Researcher: The target is a DUF1801-containing protein from a mine drainage metagenome: MAPRKSDGAPPKAAPDLEQVAEAMRETIRAVGPELRVEQKWGTPWYIGQDLVVAVGAFGHHVGVEFWRGTSLRDPSHLLEGTGKNLRHVKLRTVADATNPEMRALVREAIRLDLVEEKRVR

The starting design is a 71-residue minibinder: PDEDDVYELLEEIDEIIEKYGIEELKDELDNLMDHLKSMGASDEEMYEILKKYLKKVKKEAKKAAKKKKKQ

Computed backbone of the complex, before any changes:
Amino acid sequence: MAPRKSDGAPPKAAPDLEQVAEAMRETIRAVGPELRVEQKWGTPWYIGQDLVVAVGAFGHHVGVEFWRGTSLRDPSHLLEGTGKNLRHVKLRTVADATNPEMRALVREAIRLDLVEEKRVR
Amino acid sequence: PDEDDVYELLEEIDEIIEKYGIEELKDELDNLMDHLKSMGASDEEMYEILKKYLKKVKKEAKKAAKKKKKQ
Repeated sequence: MAPRKSDGAPPKAAPDLEQVAEAMRETIRAVGPELRVEQKWGTPWYIGQDLVVAVGAFGHHVGVEFWRGTSLRDPSHLLEGTGKNLRHVKLRTVADATNPEMRALVREAIRLDLVEEKRVR
Repeated sequence: PDEDDVYELLEEIDEIIEKYGIEELKDELDNLMDHLKSMGASDEEMYEILKKYLKKVKKEAKKAAKKKKKQ
């Protein structure tokens, strides 16, 4: 009789977070090619007139954080957070980063940046 | 740096902001802490970022103190 297979062993490696982060950066570049990138608070932020969205890899997910997150519509409940302004989405796969809803969130965040007053620069 | 080091740094930042009434930095600190929490920053990462923020807070406090002295 063969011994038990994979009992107590992890089934597979964690996803490649850099690949996920790069997919998200490509989504942002596609939607907002005019945005600049600056390091703020240890994370690259995409900036229009003000902060728009940040992408970073932490732990077992990629974080996508929206400066005006509380103003975004979120019918799929992607946004997390309890702050006054910031909301974030946790991505685990490339498919998460290329989700049409993610693209819609980025597009709306860029639109809000164009019409709202600056808060922090 | 560990949790206690981060906590002490936050207390120092809060005390300076309160003492000199630099309210815009209080809002910025709140956003910064939300950011660090949401991104899962380690104690080391939090400590380094907050050390840089403390430098900004001290710079603004010096401006506030100088302004009050002249008035």

Where do they meet?

Modeller: All structures and binding outcomes here are computed, not measured. The binder's second helix lies across target strands and loops. Binder H35 hydrogen-bonds to target T43, E65 and the backbone of W41, while binder N31, L32 and I49 surround that tryptophan. Binder S38 reaches target E65 and H88, binder M39 rests on target F58, and binder E28 forms a salt bridge with target K40.

Researcher: With that design as the baseline, what does the replacement N31S in helix 2 do?

Modeller: The variant is less likely to bind, by the model. The asparagine lies against target W41 and W67, and with serine no reliable placement emerges. Serine may be too short to reach those rings.

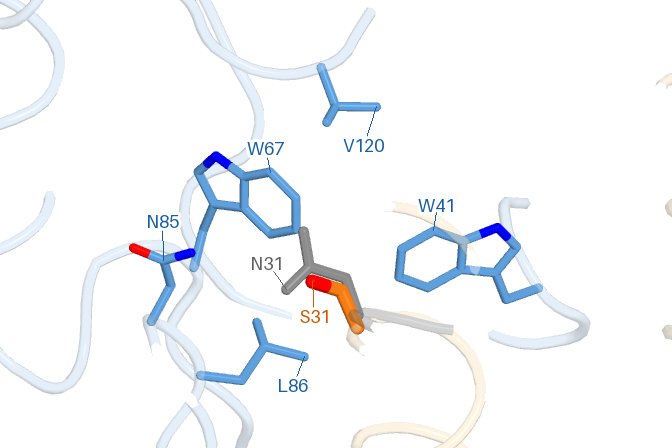
N31S overlaid on the baseline pose, with the old side chain gray, the new one orange, and target residues including W41, W67 and N85 blue. Throughout, dashed lines are the polar contacts of just the one model drawn; a bond that most other predictions lack is treated as absent in the text.

Researcher: What about L32F+K37P+M39K, in the same helix?

Modeller: The model finds it about as likely to bind, so the baseline stays. Binder L32 meets target W41, K37 grazes target T82, and M39 meets target F58. None of their replacements holds a contact, and the binder sits differently, so this does not show that the original interface tolerates them.

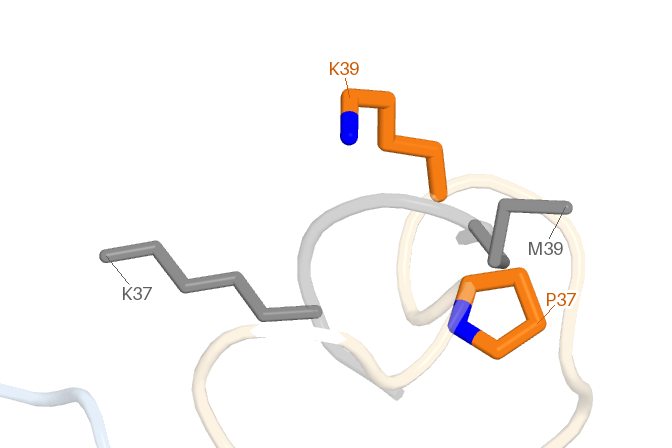
M39K and K37P, with the old binder overlaid on the new pose.

Researcher: And N31M?

Modeller: Binding is far less likely, by the model. The asparagine's contacts with target W41 and W67 give way to an uncertain pose. Methionine has length but lacks the amide, which suggests that polarity matters here as well as reach.

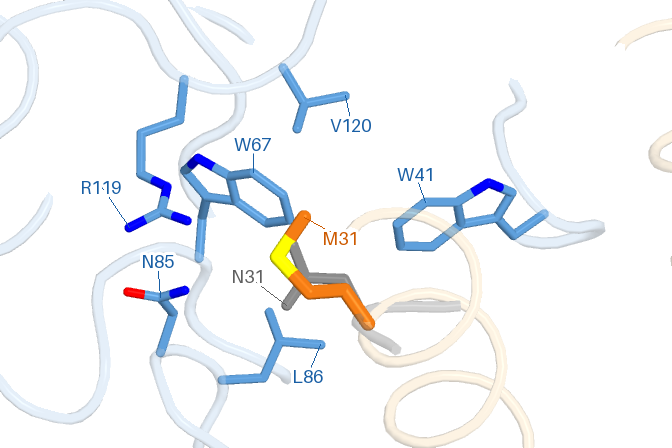
N31M overlaid on the baseline pose, near target W41, W67, N85 and R119.

Researcher: How does S38N, near the end of helix 2, fare?

Modeller: This variant is more likely to bind, by the model, and becomes the baseline. Like serine, asparagine hydrogen-bonds to target E65 and leans on H88. The gains lie elsewhere: binder E24, E28 and D34 now meet target V120, R121 and L86, respectively. The longer side chain may let the helix settle better while keeping its hydrogen bond.

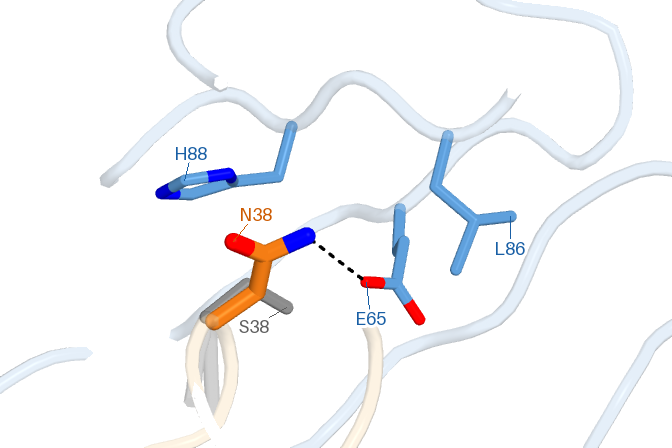
S38N with target E65, L86 and H88.

Researcher: What happens with E28I+N31L+H35F?

Modeller: By the model, it is less likely to bind. Position 28 trades target W41 and R121 for V120. Binder L31 loses the asparagine's contact with target W41 and its hydrogen bond to N85. Binder F35 occupies the histidine's site but cannot hydrogen-bond to target W41, T43 or E65. Greasy contact seems a poor substitute for those bonds, though no replacement is isolated.

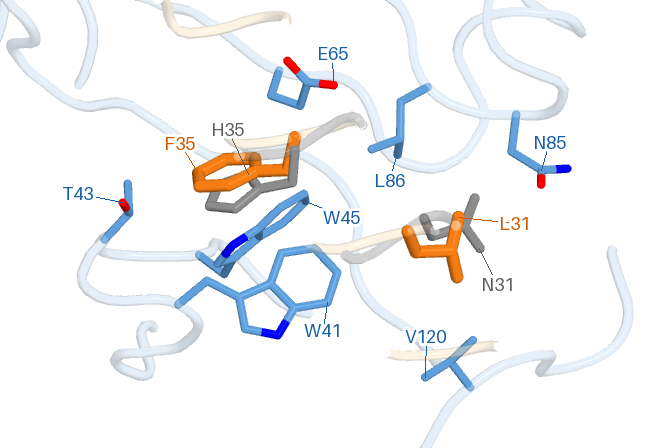
H35F and N31L among target W41, T43, W45, E65 and N85.

Researcher: And D34N, midway along helix 2?

Modeller: That makes binding less likely, by the model. Aspartate rests against target L86, whereas asparagine only brushes E65, G83 and L86 in a shifted pose. The two are similar in shape, so charge may matter, but the contacts do not show why.

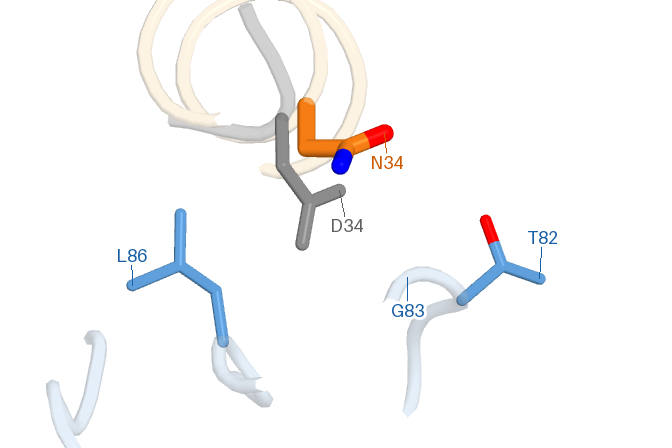
D34N beside target T82, G83 and L86.

Researcher: What about N31D+I49V+K56E, spanning helices 2 and 3?

Modeller: It is far more likely to bind, by the model, and all three replacements enter the baseline. Binder D31 keeps the hydrogen bond to target N85 and adds a salt bridge to R119, while binder V49 still meets target W41. K56E removes a positive charge near target K40 and leaves a glutamate just within reach of R121. Binder D27 and E28 also gain salt bridges to target K84 and R121. Better charge matching is a plausible reason, but the credit belongs to the set.

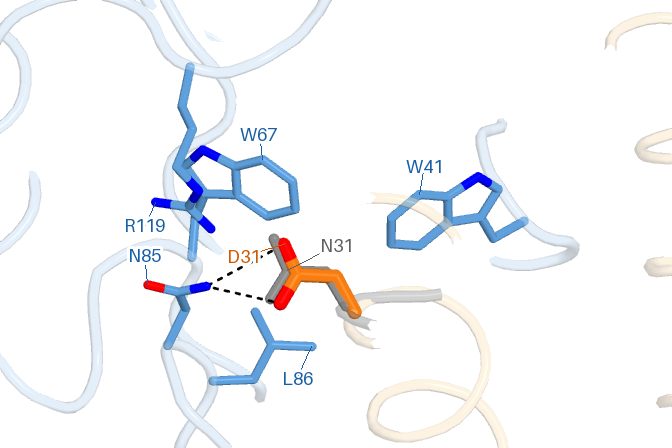
N31D with target W41, W67, N85, L86 and R119.

Researcher: What comes of L25P+L32P+L36G?

Modeller: The model makes binding far less likely. Binder L25 touches target R121, and the other two leucines touch target W41, L36 only lightly. The variant has no dependable pose. Proline breaks helical hydrogen bonding and glycine adds flexibility, so helix 2 probably suffers.

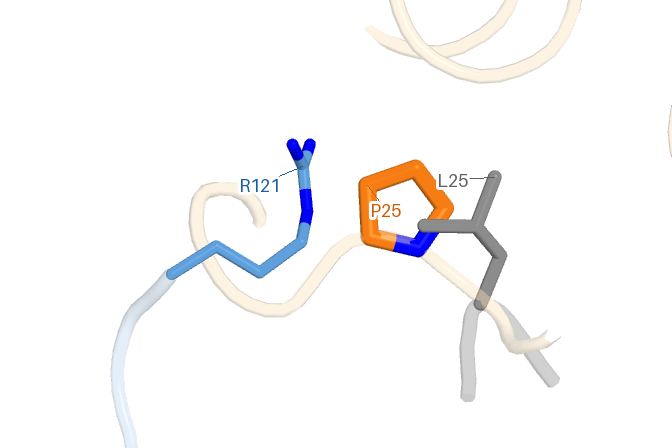
L25P overlaid on the baseline pose beside target R121.

Researcher: And E45K, in helix 3?

Modeller: It is less likely to bind, by the model. Glutamate lies against target F58, while lysine merely skims G42. The binder shifts, its D27 losing the salt bridge to target K84 and its D31 losing contact with target W41. Added positive charge may suit this basic site poorly.

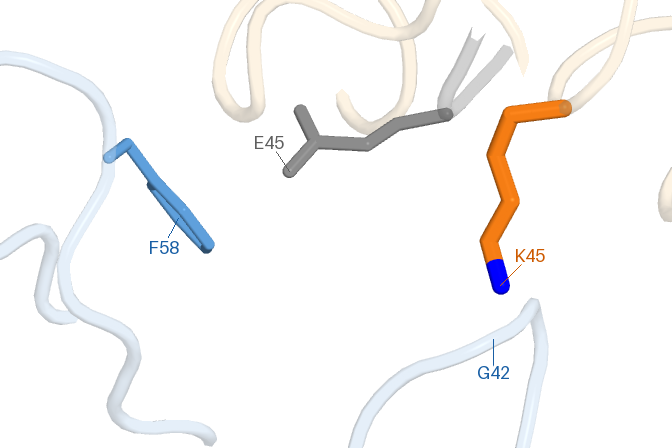
E45K near target G42 and F58.

Researcher: How about D34H+H35V+N38H?

Modeller: By the model, binding becomes far less likely. The binder adopts another pose: position 34 moves from target L86 to F58, and position 38 from target E65 and H88 to G59. Binder V35 has no lasting contact. Valine's side chain cannot supply the histidine's hydrogen bonds, which may help explain the move.

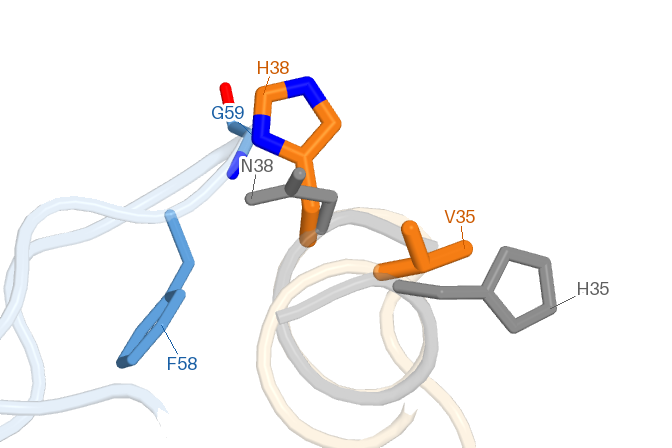
N38H and H35V near target F58 and G59, with the old binder overlaid on the new pose.

Researcher: What does H35D+A41G+E56Q do?

Modeller: This variant is far less likely to bind, by the model. Binder H35's hydrogen bonds disappear, as do loop residue A41's contact with target F58 and binder E56's light touch on target R121. The pose shifts, and binder E28 loses its salt bridge. An aspartate facing target E65 may be repelled, although the other replacements could contribute.

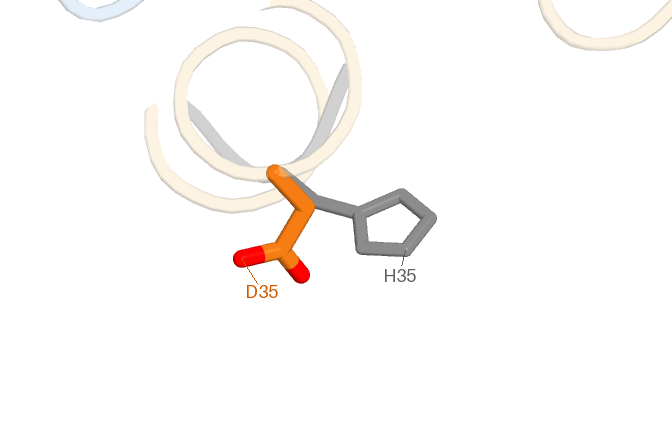
H35D, with the old binder overlaid on the new pose.

Researcher: And E28Q+M39L+A41Y?

Modeller: Binding is far less likely, according to the model, which cannot place the variant reliably. In the baseline, binder E28 pairs with target R121, M39 nestles among target G56, F58, G63 and E65, and A41 adjoins target F58. Lost charge, leucine's branching or tyrosine's bulk could each be responsible.

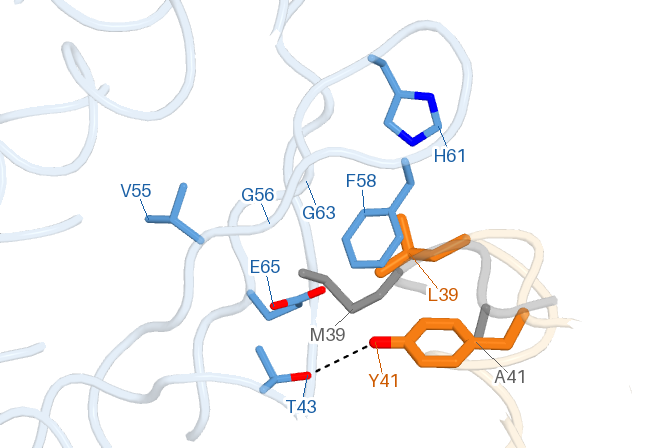
M39L and A41Y with target G56, F58, G63 and E65.

Researcher: What about L25F+G40P+E60D?

Modeller: The model finds it less likely to bind. Position 25 moves from target R121 to V120. In the binder's loop, P40 keeps glycine's faint contact with target F58 but not H61, while D60 in helix 3 preserves the salt bridge to target R121. The cost may come from a shift in pose, which breaks binder D31's hydrogen bond to target N85 and D27's salt bridge to target K84.

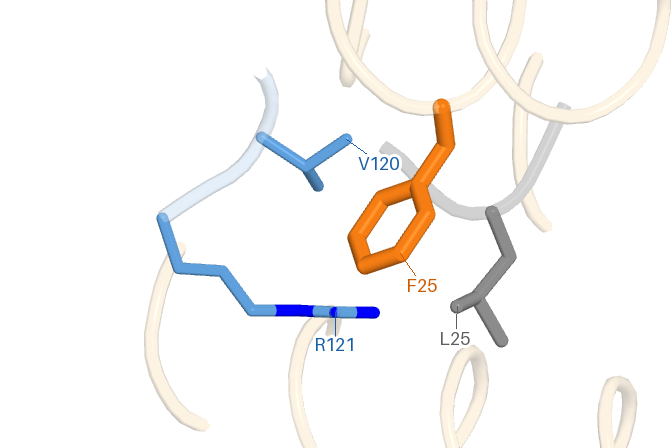
L25F beside target V120 and R121.

Researcher: How does D27E+D31E+A41M fare?

Modeller: It is more likely to bind, by the model, and becomes the baseline. Binder E31 retains the links to target W41, N85 and R119 and also reaches W67 and L86. Binder M41 touches target G42 as well as F58. Position 27 gives up its salt bridge to target K84, so the added reach at 31 and 41 may outweigh that loss.

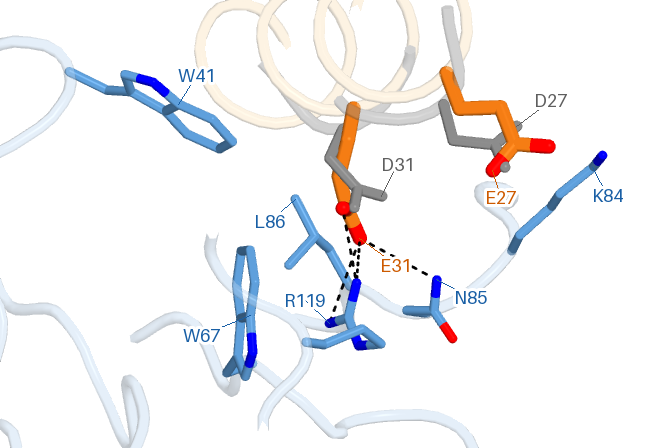
D31E and D27E with target W41, W67, K84, N85, L86 and R119.

Researcher: And E28N+L32Y+K37D?

Modeller: That variant is far less likely to bind, by the model. Binder N28 touches target R121 without a salt bridge, Y32 stays on target W41, and D37 loses lysine's glancing contact with target T82. Binder E56 also loses its salt bridge to R121, and binder L25 its contact there, suggesting that a looser hold on this arginine contributes.

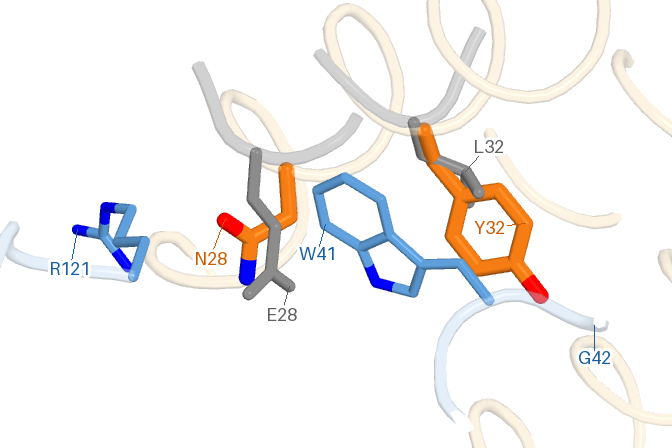
E28N and L32Y near target W41, G42 and R121.

Researcher: What happens with E31F+H35Y+M39H?

Modeller: By the model, it is far less likely to bind, and no trustworthy pose appears. Larger rings replace binder E31, which engages target N85 and R119, and binder H35, which engages target T43 and E65. A polar ring replaces the methionine beside target F58. Crowding and lost polar bonds are both plausible causes.

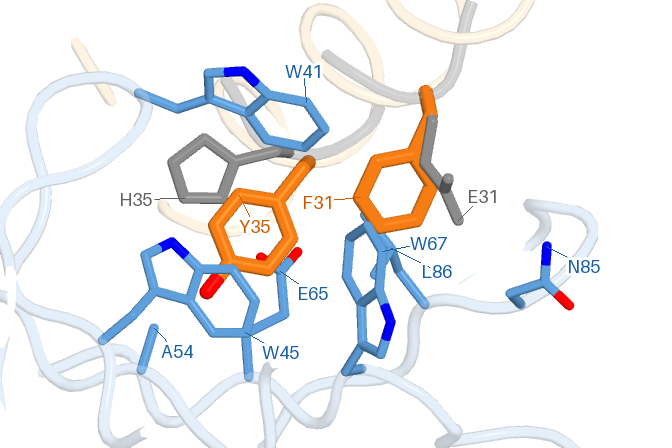
E31F and H35Y overlaid on the baseline pose, among target W41, W45, E65, W67 and N85.

Researcher: What about E24L+E28Y+D34S?

Modeller: The model rates binding far less likely. Binder L24 loses a faint contact with target R121, Y28 stays on target W41 but swaps the R121 salt bridge for a hydrogen bond to target K40, and S34 only grazes target L86 and E65. The pose shifts too. Removing three acidic side chains probably weakens the charge match.

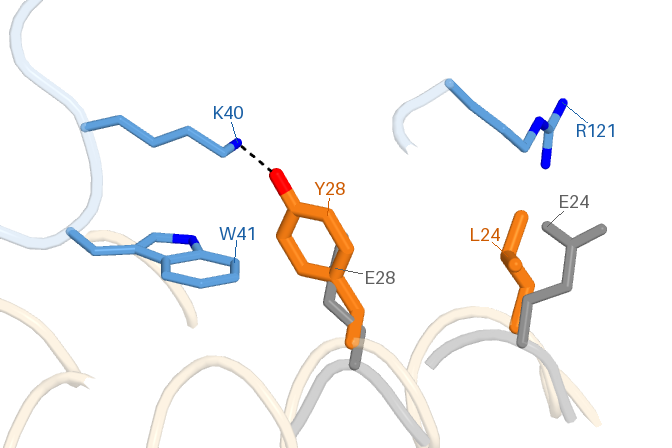
E28Y and E24L with target K40, W41 and R121.

Researcher: Which design is best overall?

Modeller: The one carrying D27E+N31E+S38N+A41M+I49V+K56E, which by the model is far more likely to bind than the start and has a confidently predicted interface: PDEDDVYELLEEIDEIIEKYGIEELKEELDELMDHLKNMGMSDEEMYEVLKKYLKEVKKEAKKAAKKKKKQ

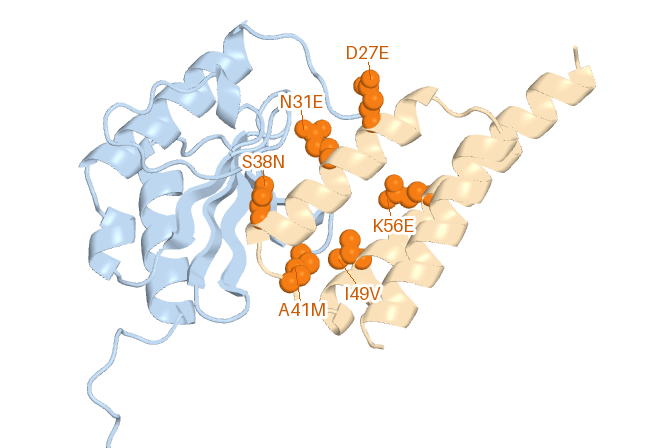
The final complex, with the target pale blue, the binder pale orange and side chains that differ from the start as orange spheres.

Researcher: So what does this target want from a binder?

Modeller: The predictions favor an intact second helix with a polar center. Histidine at binder position 35 hydrogen-bonds to target T43, E65 and the W41 backbone, and asparagine at 38 also engages E65. At 31 they favor a carboxylate that reaches target N85 and R119 while lying against the tryptophans.

Around that center, they favor hydrophobic side chains: binder L32 and V49 on target W41, binder M39 and M41 on target F58, and binder L25 along target R121. Acidic binder residues 28, 56 and 60 pair with that arginine, and binder D34 and E45 are worth keeping against target L86 and F58.

The predictions argue against serine or methionine at 31, asparagine at 34, lysine at 45, and helix breakers in place of the interface leucines. Every variant replacing binder H35 or E28 is also predicted to be less likely to bind, though each carries other replacements that may share the blame.